User: A tyrosine sits where the target's sheet gives way to a proline-rich tail. What suits such a site? The target is a Burkholderiales Tat (twin-arginine translocation) pathway signal sequence domain protein.

Target: MSPRRHPIRAAGLAAAMLLASGMAGAVAPSTFGSVVGNAVLCIDQIDNKYFYSYLTTSFGPAYKHEGGAYWFKADTTLWGATIDDVIVSDDSSPLTFVGLVADTTPEKLDNAIVAVSGMHYVKQDASAFPLRESLPGSKIVYFRDKAKVFCARYKPLPPPGAR

Starting minibinder: MTEEEMLEAFDDFPENKPLFKSMMKGLKEQVKEYLKKYGDTDEAKKLFEKYKKKIFDFLLGFLNK

Computed backbone of the complex, before any changes:
Amino acid sequence: MSPRRHPIRAAGLAAAMLLASGMAGAVAPSTFGSVVGNAVLCIDQIDNKYFYSYLTTSFGPAYKHEGGAYWFKADTTLWGATIDDVIVSDDSSPLTFVGLVADTTPEKLDNAIVAVSGMHYVKQDASAFPLRESLPGSKIVYFRDKAKVFCARYKPLPPPGAR
Amino acid sequence: MTEEEMLEAFDDFPENKPLFKSMMKGLKEQVKEYLKKYGDTDEAKKLFEKYKKKIFDFLLGFLNK
Repeated sequence: MSPRRHPIRAAGLAAAMLLASGMAGAVAPSTFGSVVGNAVLCIDQIDNKYFYSYLTTSFGPAYKHEGGAYWFKADTTLWGATIDDVIVSDDSSPLTFVGLVADTTPEKLDNAIVAVSGMHYVKQDASAFPLRESLPGSKIVYFRDKAKVFCARYKPLPPPGAR
Repeated sequence: MTEEEMLEAFDDFPENKPLFKSMMKGLKEQVKEYLKKYGDTDEAKKLFEKYKKKIFDFLLGFLNK
């Protein structure tokens, strides 16, 4: 009984080696934290065509395209939480954005992001569901029993007479 | 629709109200910058109403479905 892993049978060096060689499941791309995570934190630029291609290659085709956004199923882990979905804007959206649906609470997600990055979120209201916003503009919101965290920026408004 | 009417559409989803208010504030800042740069009050009003509707529609889709 060795719980450190998975863990778990009669205990030997051979059991550990077999567990290591059995890791053929869905593992996050090694770049997911830096590519998607930094953009979601509003500390990197958001290139929605790049993200669309990256997510398609990483997780397969978007399962939904509506409301100016592509939705990807992304069974991966970031900031100590399972990531259920990644959402990225399309060219028709008035916003350039990338976001995650995380299987955790806004409070736990905030704490985990602080622990990893040092980035702090500030509650913007005293409601039962306060919006959390960081200095660069990243937002954490409640979504049922989960959280969404995202970065969204307005595209420049068209000049007079354009359109 | 007015901003107040849009907020009332989230009465069944109150967790969306703070985000809607935050996004409206951001749009208002964008429109202020537009006015400084171009001085076109009529076009700024049109853009505000158009983008207010787009933000509302985005939030309805993003958080309800």

Expert: That tyrosine, target Y154, meets binder helices 2 and 3. All structures and outcomes here are computed, not measured, and may be mistaken.

User: What about binder swaps Y38D and F62L? Y38 in helix 2 touches target P159 and P160; F62 in helix 3 touches I87 and K148.

Expert: This mutant ranks lower, so the start remains the baseline. D38 only grazes target P160, and L62 meets W71. Losing a ring against the prolines may contribute.

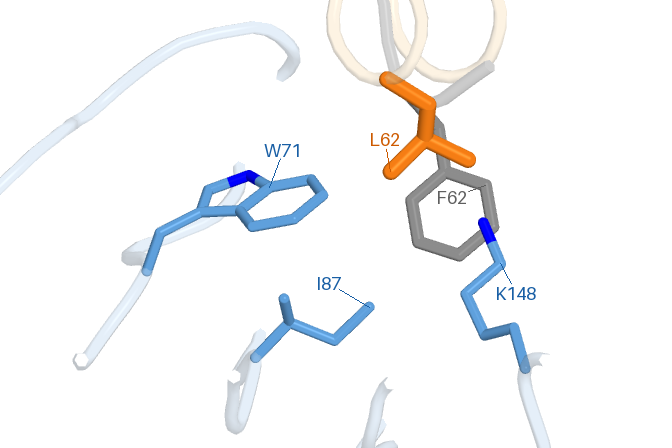
F62L near target W71, I87 and K148, with the old side chain gray, the new orange and target residues blue. These views use one predicted model apiece and draw its polar contacts as dashes; the text counts only contacts that most of the models share.

User: And L47V with Y51F, in helix 3? Both touch target L157; L47 also meets P158, and Y51 meets P94.

Expert: The pair ranks higher and becomes the baseline. Those contacts persist, while binder F48 reaches target L157. Slightly smaller nonpolar side chains may settle better against this hydrophobic surface.

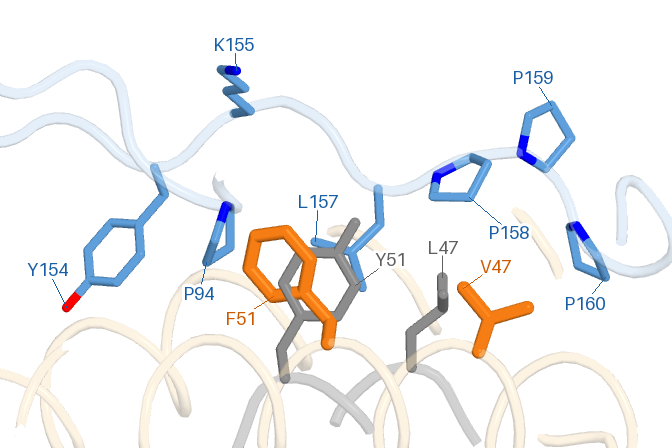
L47V and Y51F beside target P94, L157 and P158.

User: S22E, Q30Y and F51M? S22 skims target L131 and E133, Q30 meets Y154, and F51 meets P94 and L157.

Expert: It underperforms in silico. Y30 gains hydrogen bonds to the target backbone and M51 keeps its partners, but E22 approaches target E133, suggesting charge repulsion.

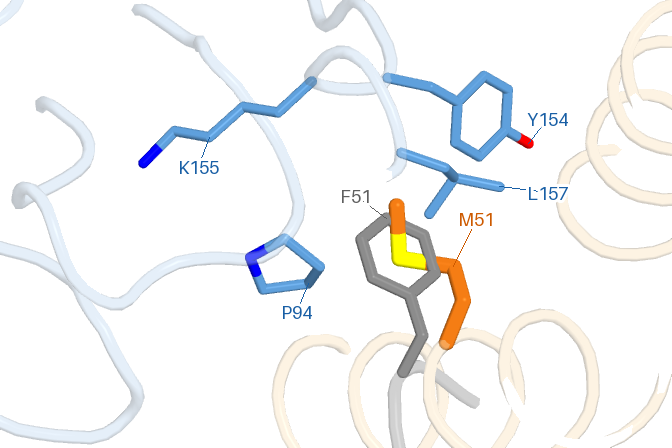
F51M beside target P94 and L157.

User: What of L27E and I55M? Both residues lie against target Y154, with I55 also touching P94 and L95.

Expert: They rank lower. M55 retains its contacts, but E27 scarcely reaches target Y154 and loses a backbone hydrogen bond. A carboxylate probably suits that ring poorly.

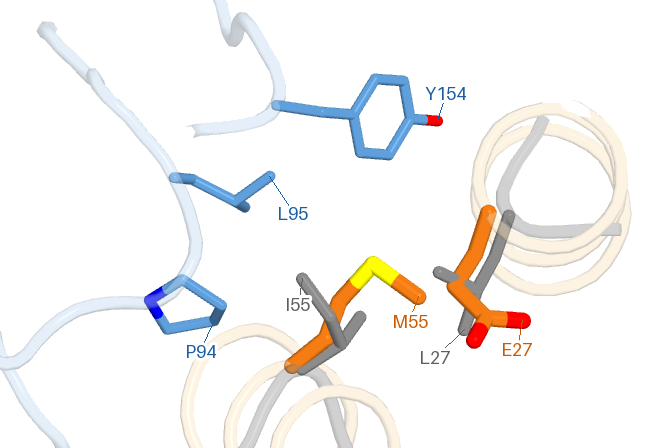
L27E and I55M near target P94, L95 and Y154.

User: Q30I, E43N and L63Y? Q30 touches target Y154, E43 brushes P160, and L63 grazes V141 and F143.

Expert: This mutant ranks far lower. I30 adds target L157, N43 stays peripheral, and Y63 presses against V141 and F143. Binder E15, L19 and M23 lose contacts, so added bulk may displace helix 2.

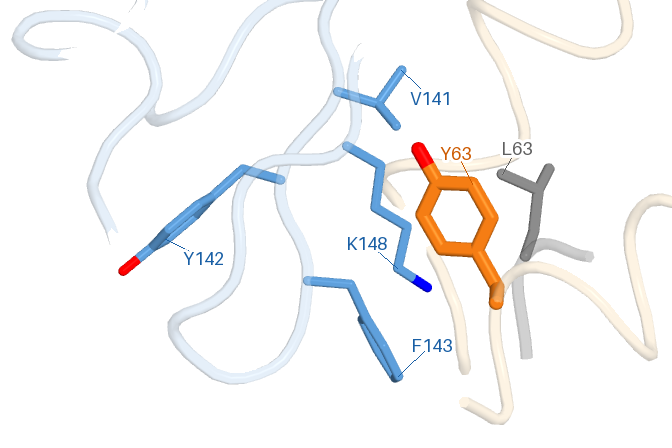
L63Y beside target V141, F143 and K148.

User: How about F51W and K54N? Both rest on target P94, and F51 also on L157.

Expert: The baseline outperforms them in silico. Those contacts remain and W51 adds target P158, but binder M23 loses packing against Y154. Tryptophan may be too large here.

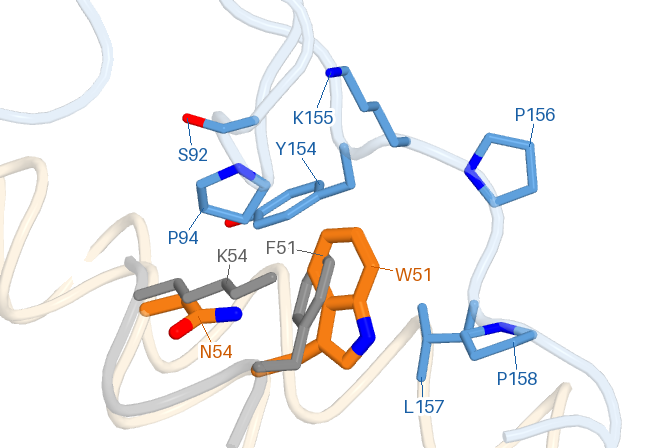
F51W and K54N near target P94, L157 and P158.

User: Q30E, E43D and F58Y? Q30 meets target Y154, E43 skims the tail, and F58 covers L95 and F97.

Expert: The result ranks lower. E30 and D43 keep their partners, while Y58 adds target G67, G68, S93 and P94. Burying a hydroxyl could be costly, though the contacts give no clear explanation.

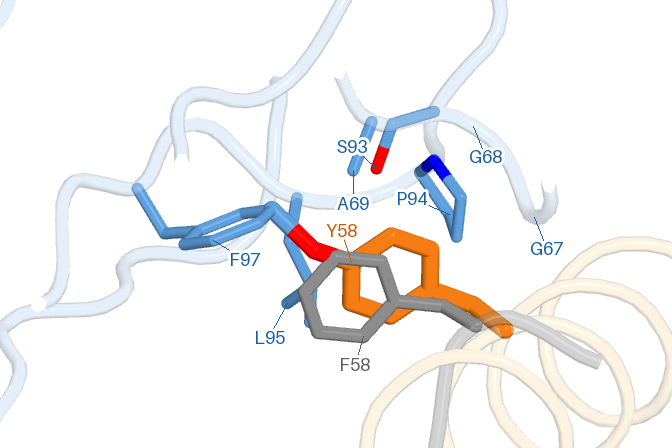
F58Y among target G68, L95 and F97.

User: F62L with K65E? F62 nestles among target W71, I87, F97, K148 and F150; terminal K65 pairs with target E66, near K64.

Expert: It ranks about level, leaving the baseline unchanged. L62 loses packing against target K148 and F150; E65 forms a salt bridge with K64 but sits near E66. Gains and losses may cancel.

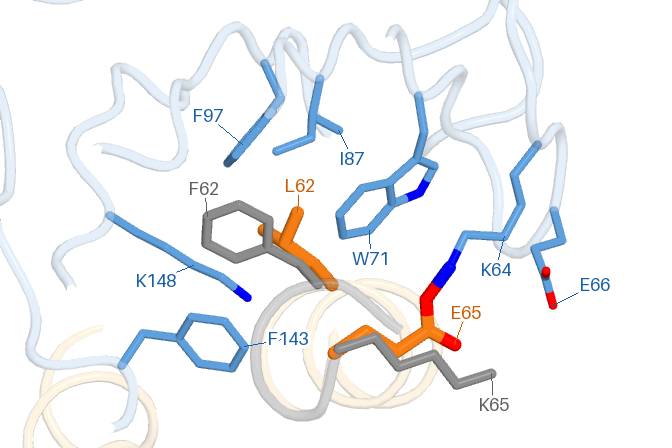
F62L and K65E near target K64, E66, W71 and F97.

User: P18H, E43I and F62K? P18 touches target D125, E43 skims the tail, and F62 fills that aromatic pocket.

Expert: It ranks far lower. No reliable binding arrangement emerges, so new contacts are unknown. Putting lysine's charge in a largely hydrophobic pocket is one plausible cause.

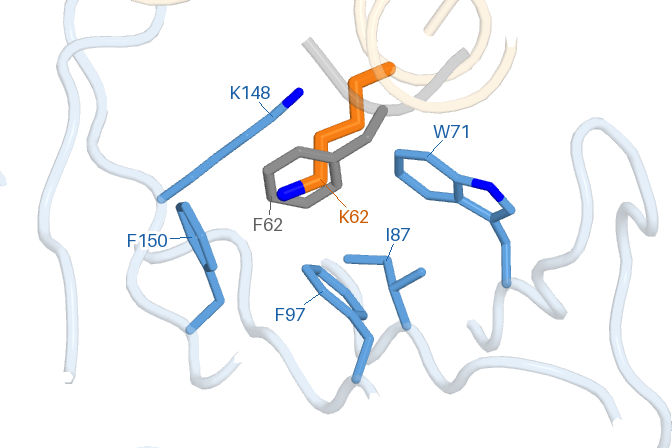
F62K overlaid on the earlier design's pose, near target W71, F97 and F150.

User: V31F, A44T and K45Q? A44 grazes target P160; the others lack consistent contacts.

Expert: This mutant outperforms the baseline in silico and replaces it. F31 reaches target L157, T44 rests on P160, and Q45 stays off the interface. Fuller coverage of the tail probably helps.

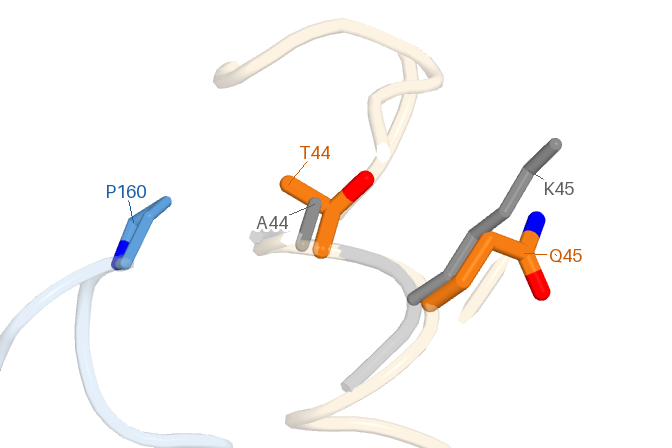
A44T and K45Q with target P160.

User: L19P, S22G and Y38R, all in helix 2? L19 touches target L131, K139, V141 and F150, S22 brushes the sheet, and Y38 meets P159 and P160.

Expert: It underperforms heavily in silico. P19 keeps only target L131 and V141, G22 loses contact, and R38 retains both prolines. Proline and glycine likely destabilize the helix.

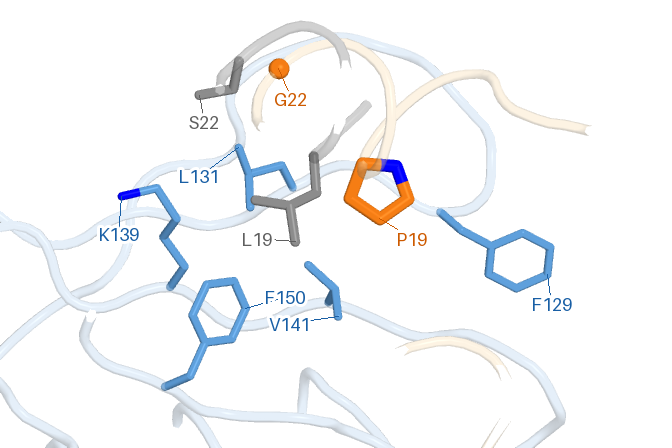
L19P and S22G near target L131, K139, V141 and F150.

User: What about S22H and K65D? S22 skims target L131, K139 and Y154, while K65 now leans on W71.

Expert: They rank higher, and both carry forward. H22 contacts target L131 and hydrogen-bonds to E133; D65 keeps W71 and forms a salt bridge with K64. Each seems to complement a nearby charge.

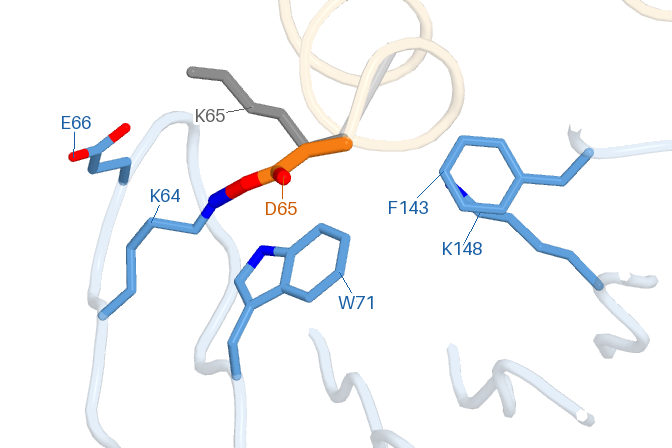
K65D near target K64, E66 and W71.

User: Y34H and N64S? Y34 touches target L157, P158 and P160, hydrogen-bonding to P158's backbone; binder N64 grazes target F143 and R144.

Expert: The ranking hardly moves, so the baseline stays. H34 keeps only target L157, and S64 remains marginal. Tyrosine's extra contacts appear dispensable.

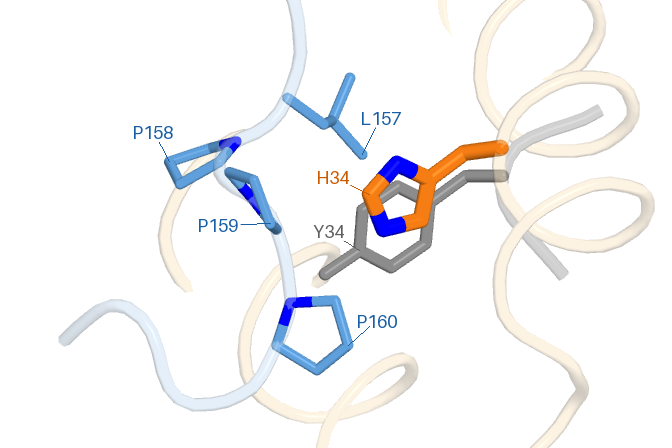
Y34H beside target L157, P158 and P160.

User: M23S and G61F? M23 lies against target L95 and Y154; G61 brushes W71.

Expert: This pair ranks lower. F61 meets target E66, G67 and W71, but S23 retains only its backbone hydrogen bond to Y154, and binder L27 loses that tyrosine. Lost hydrophobic cover may be responsible.

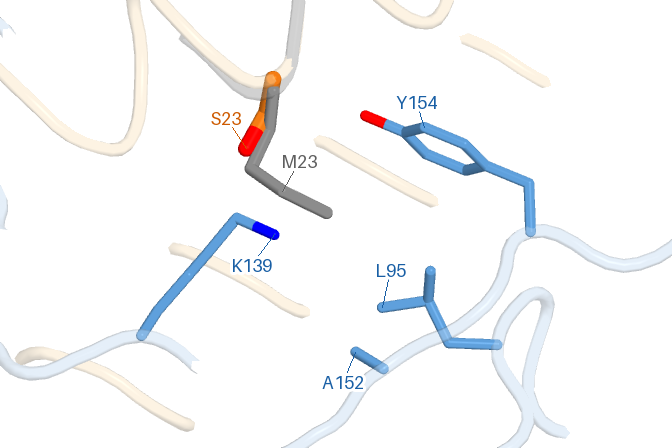
M23S near target L95 and Y154.

User: And M23S with E4D and Y34H? M23 and Y34 have those same contacts; E4, in helix 1, has none that persist.

Expert: It also underperforms in silico. D4 stays clear, H34 keeps target L157, and S23 again loses its packing. Since Y34H looks tolerated, suspicion falls on M23S.

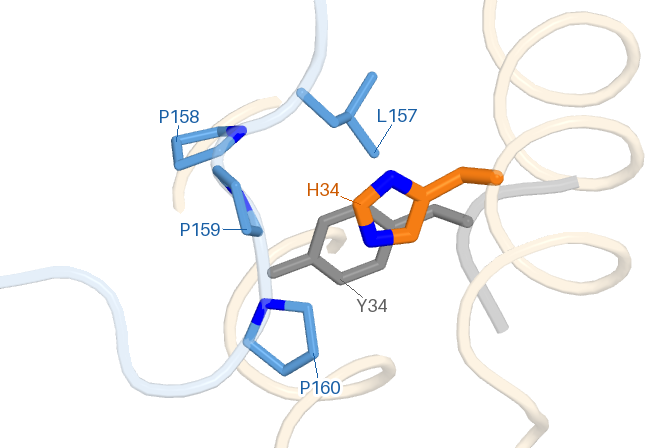
Y34H alongside target L157 through P160.

User: M6Y, E43A and G61F? M6 is off the interface, E43 now touches target P160 and hydrogen-bonds to G161's backbone, and G61 skims W71.

Expert: The mutant ranks far lower. Y6 stays clear, A43 loses the hydrogen bond, and F61 meets target E66 and G67. Binder F58 loses target G68 and A69, possibly through crowding by F61.

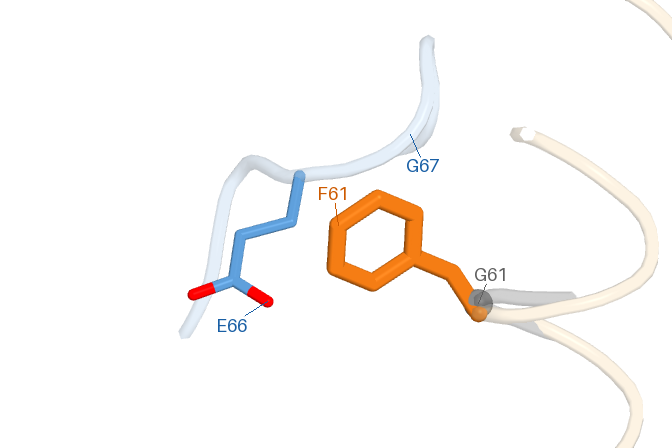
G61F beside target E66 and G67.

User: N16R and L63N? N16 grazes target Y142; L63 lightly touches V141, F143 and K148.

Expert: They underperform sharply in silico. R16 has no lasting contact, N63 loses target V141, and binder L19 and M23 shed contacts. Such light original contacts hardly explain the drop; these positions may support the binder's fold.

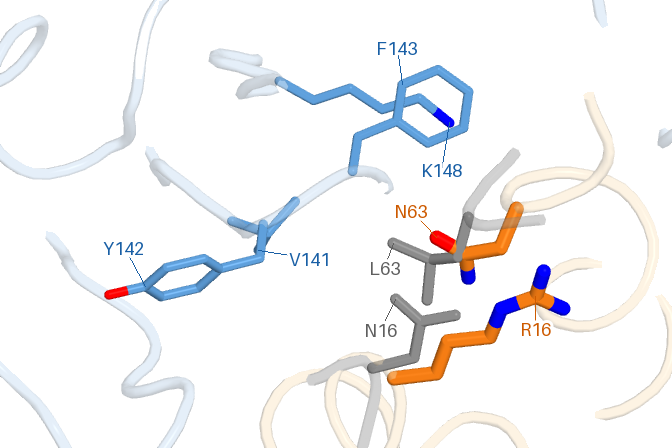
N16R and L63N near target V141, Y142 and F143.

User: Y34H, T44S and D57N? Y34 lines the target's tail, T44 touches P160, and D57 lacks a regular partner.

Expert: It roughly ties with the baseline and is not kept. H34 retains target L157, S44 only brushes P160, and N57 stays clear. This edge seems tolerant of smaller side chains.

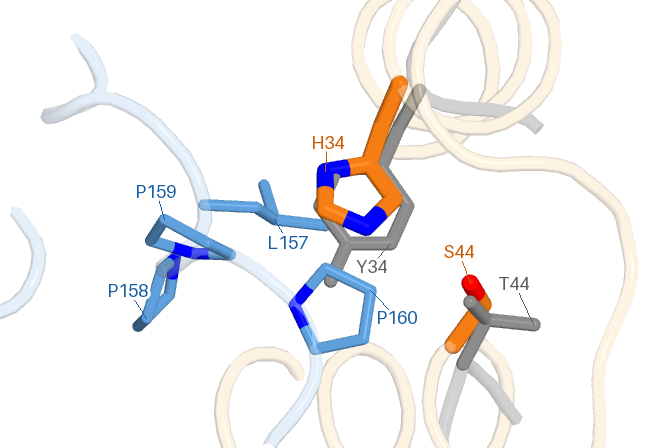
Y34H and T44S near target L157 and P160.

User: Which design comes out best?

Expert: The one carrying S22H, V31F, A44T, K45Q, L47V, Y51F and K65D. It ranks far higher than the start, with a confidently predicted interface.

Final design: MTEEEMLEAFDDFPENKPLFKHMMKGLKEQFKEYLKKYGDTDETQKVFEKFKKKIFDFLLGFLND

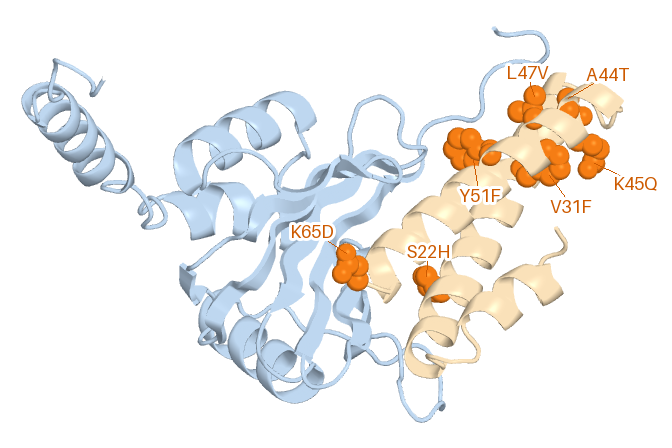
The final complex, with the target pale blue, the binder pale orange and changed side chains as orange spheres.

User: What does this target want from a binder?

Expert: The predictions favor hydrophobic coverage of the sheet: binder L19 against target V141 and F150, binder M23, L27 and I55 around target Y154, and binder F58 and F62 beside target F97. Along the tail, they favor nonpolar binder F31, V47 and F51 around target L157, with binder Y38, E43 and T44 at target P160. At the edges, they favor complementary polar groups: binder H22 for target E133, and binder D65 for target K64.

Because swaps come in groups, individual roles remain inferences. Still, the predictions argue against helix breakers at binder positions 19 and 22, acids at 22, 27 and 38, a charge at 62, small polar residues at 23 and 63, and bulkier rings at 51, 61 and 63. New contacts often fail to improve predicted binding when existing packing is lost.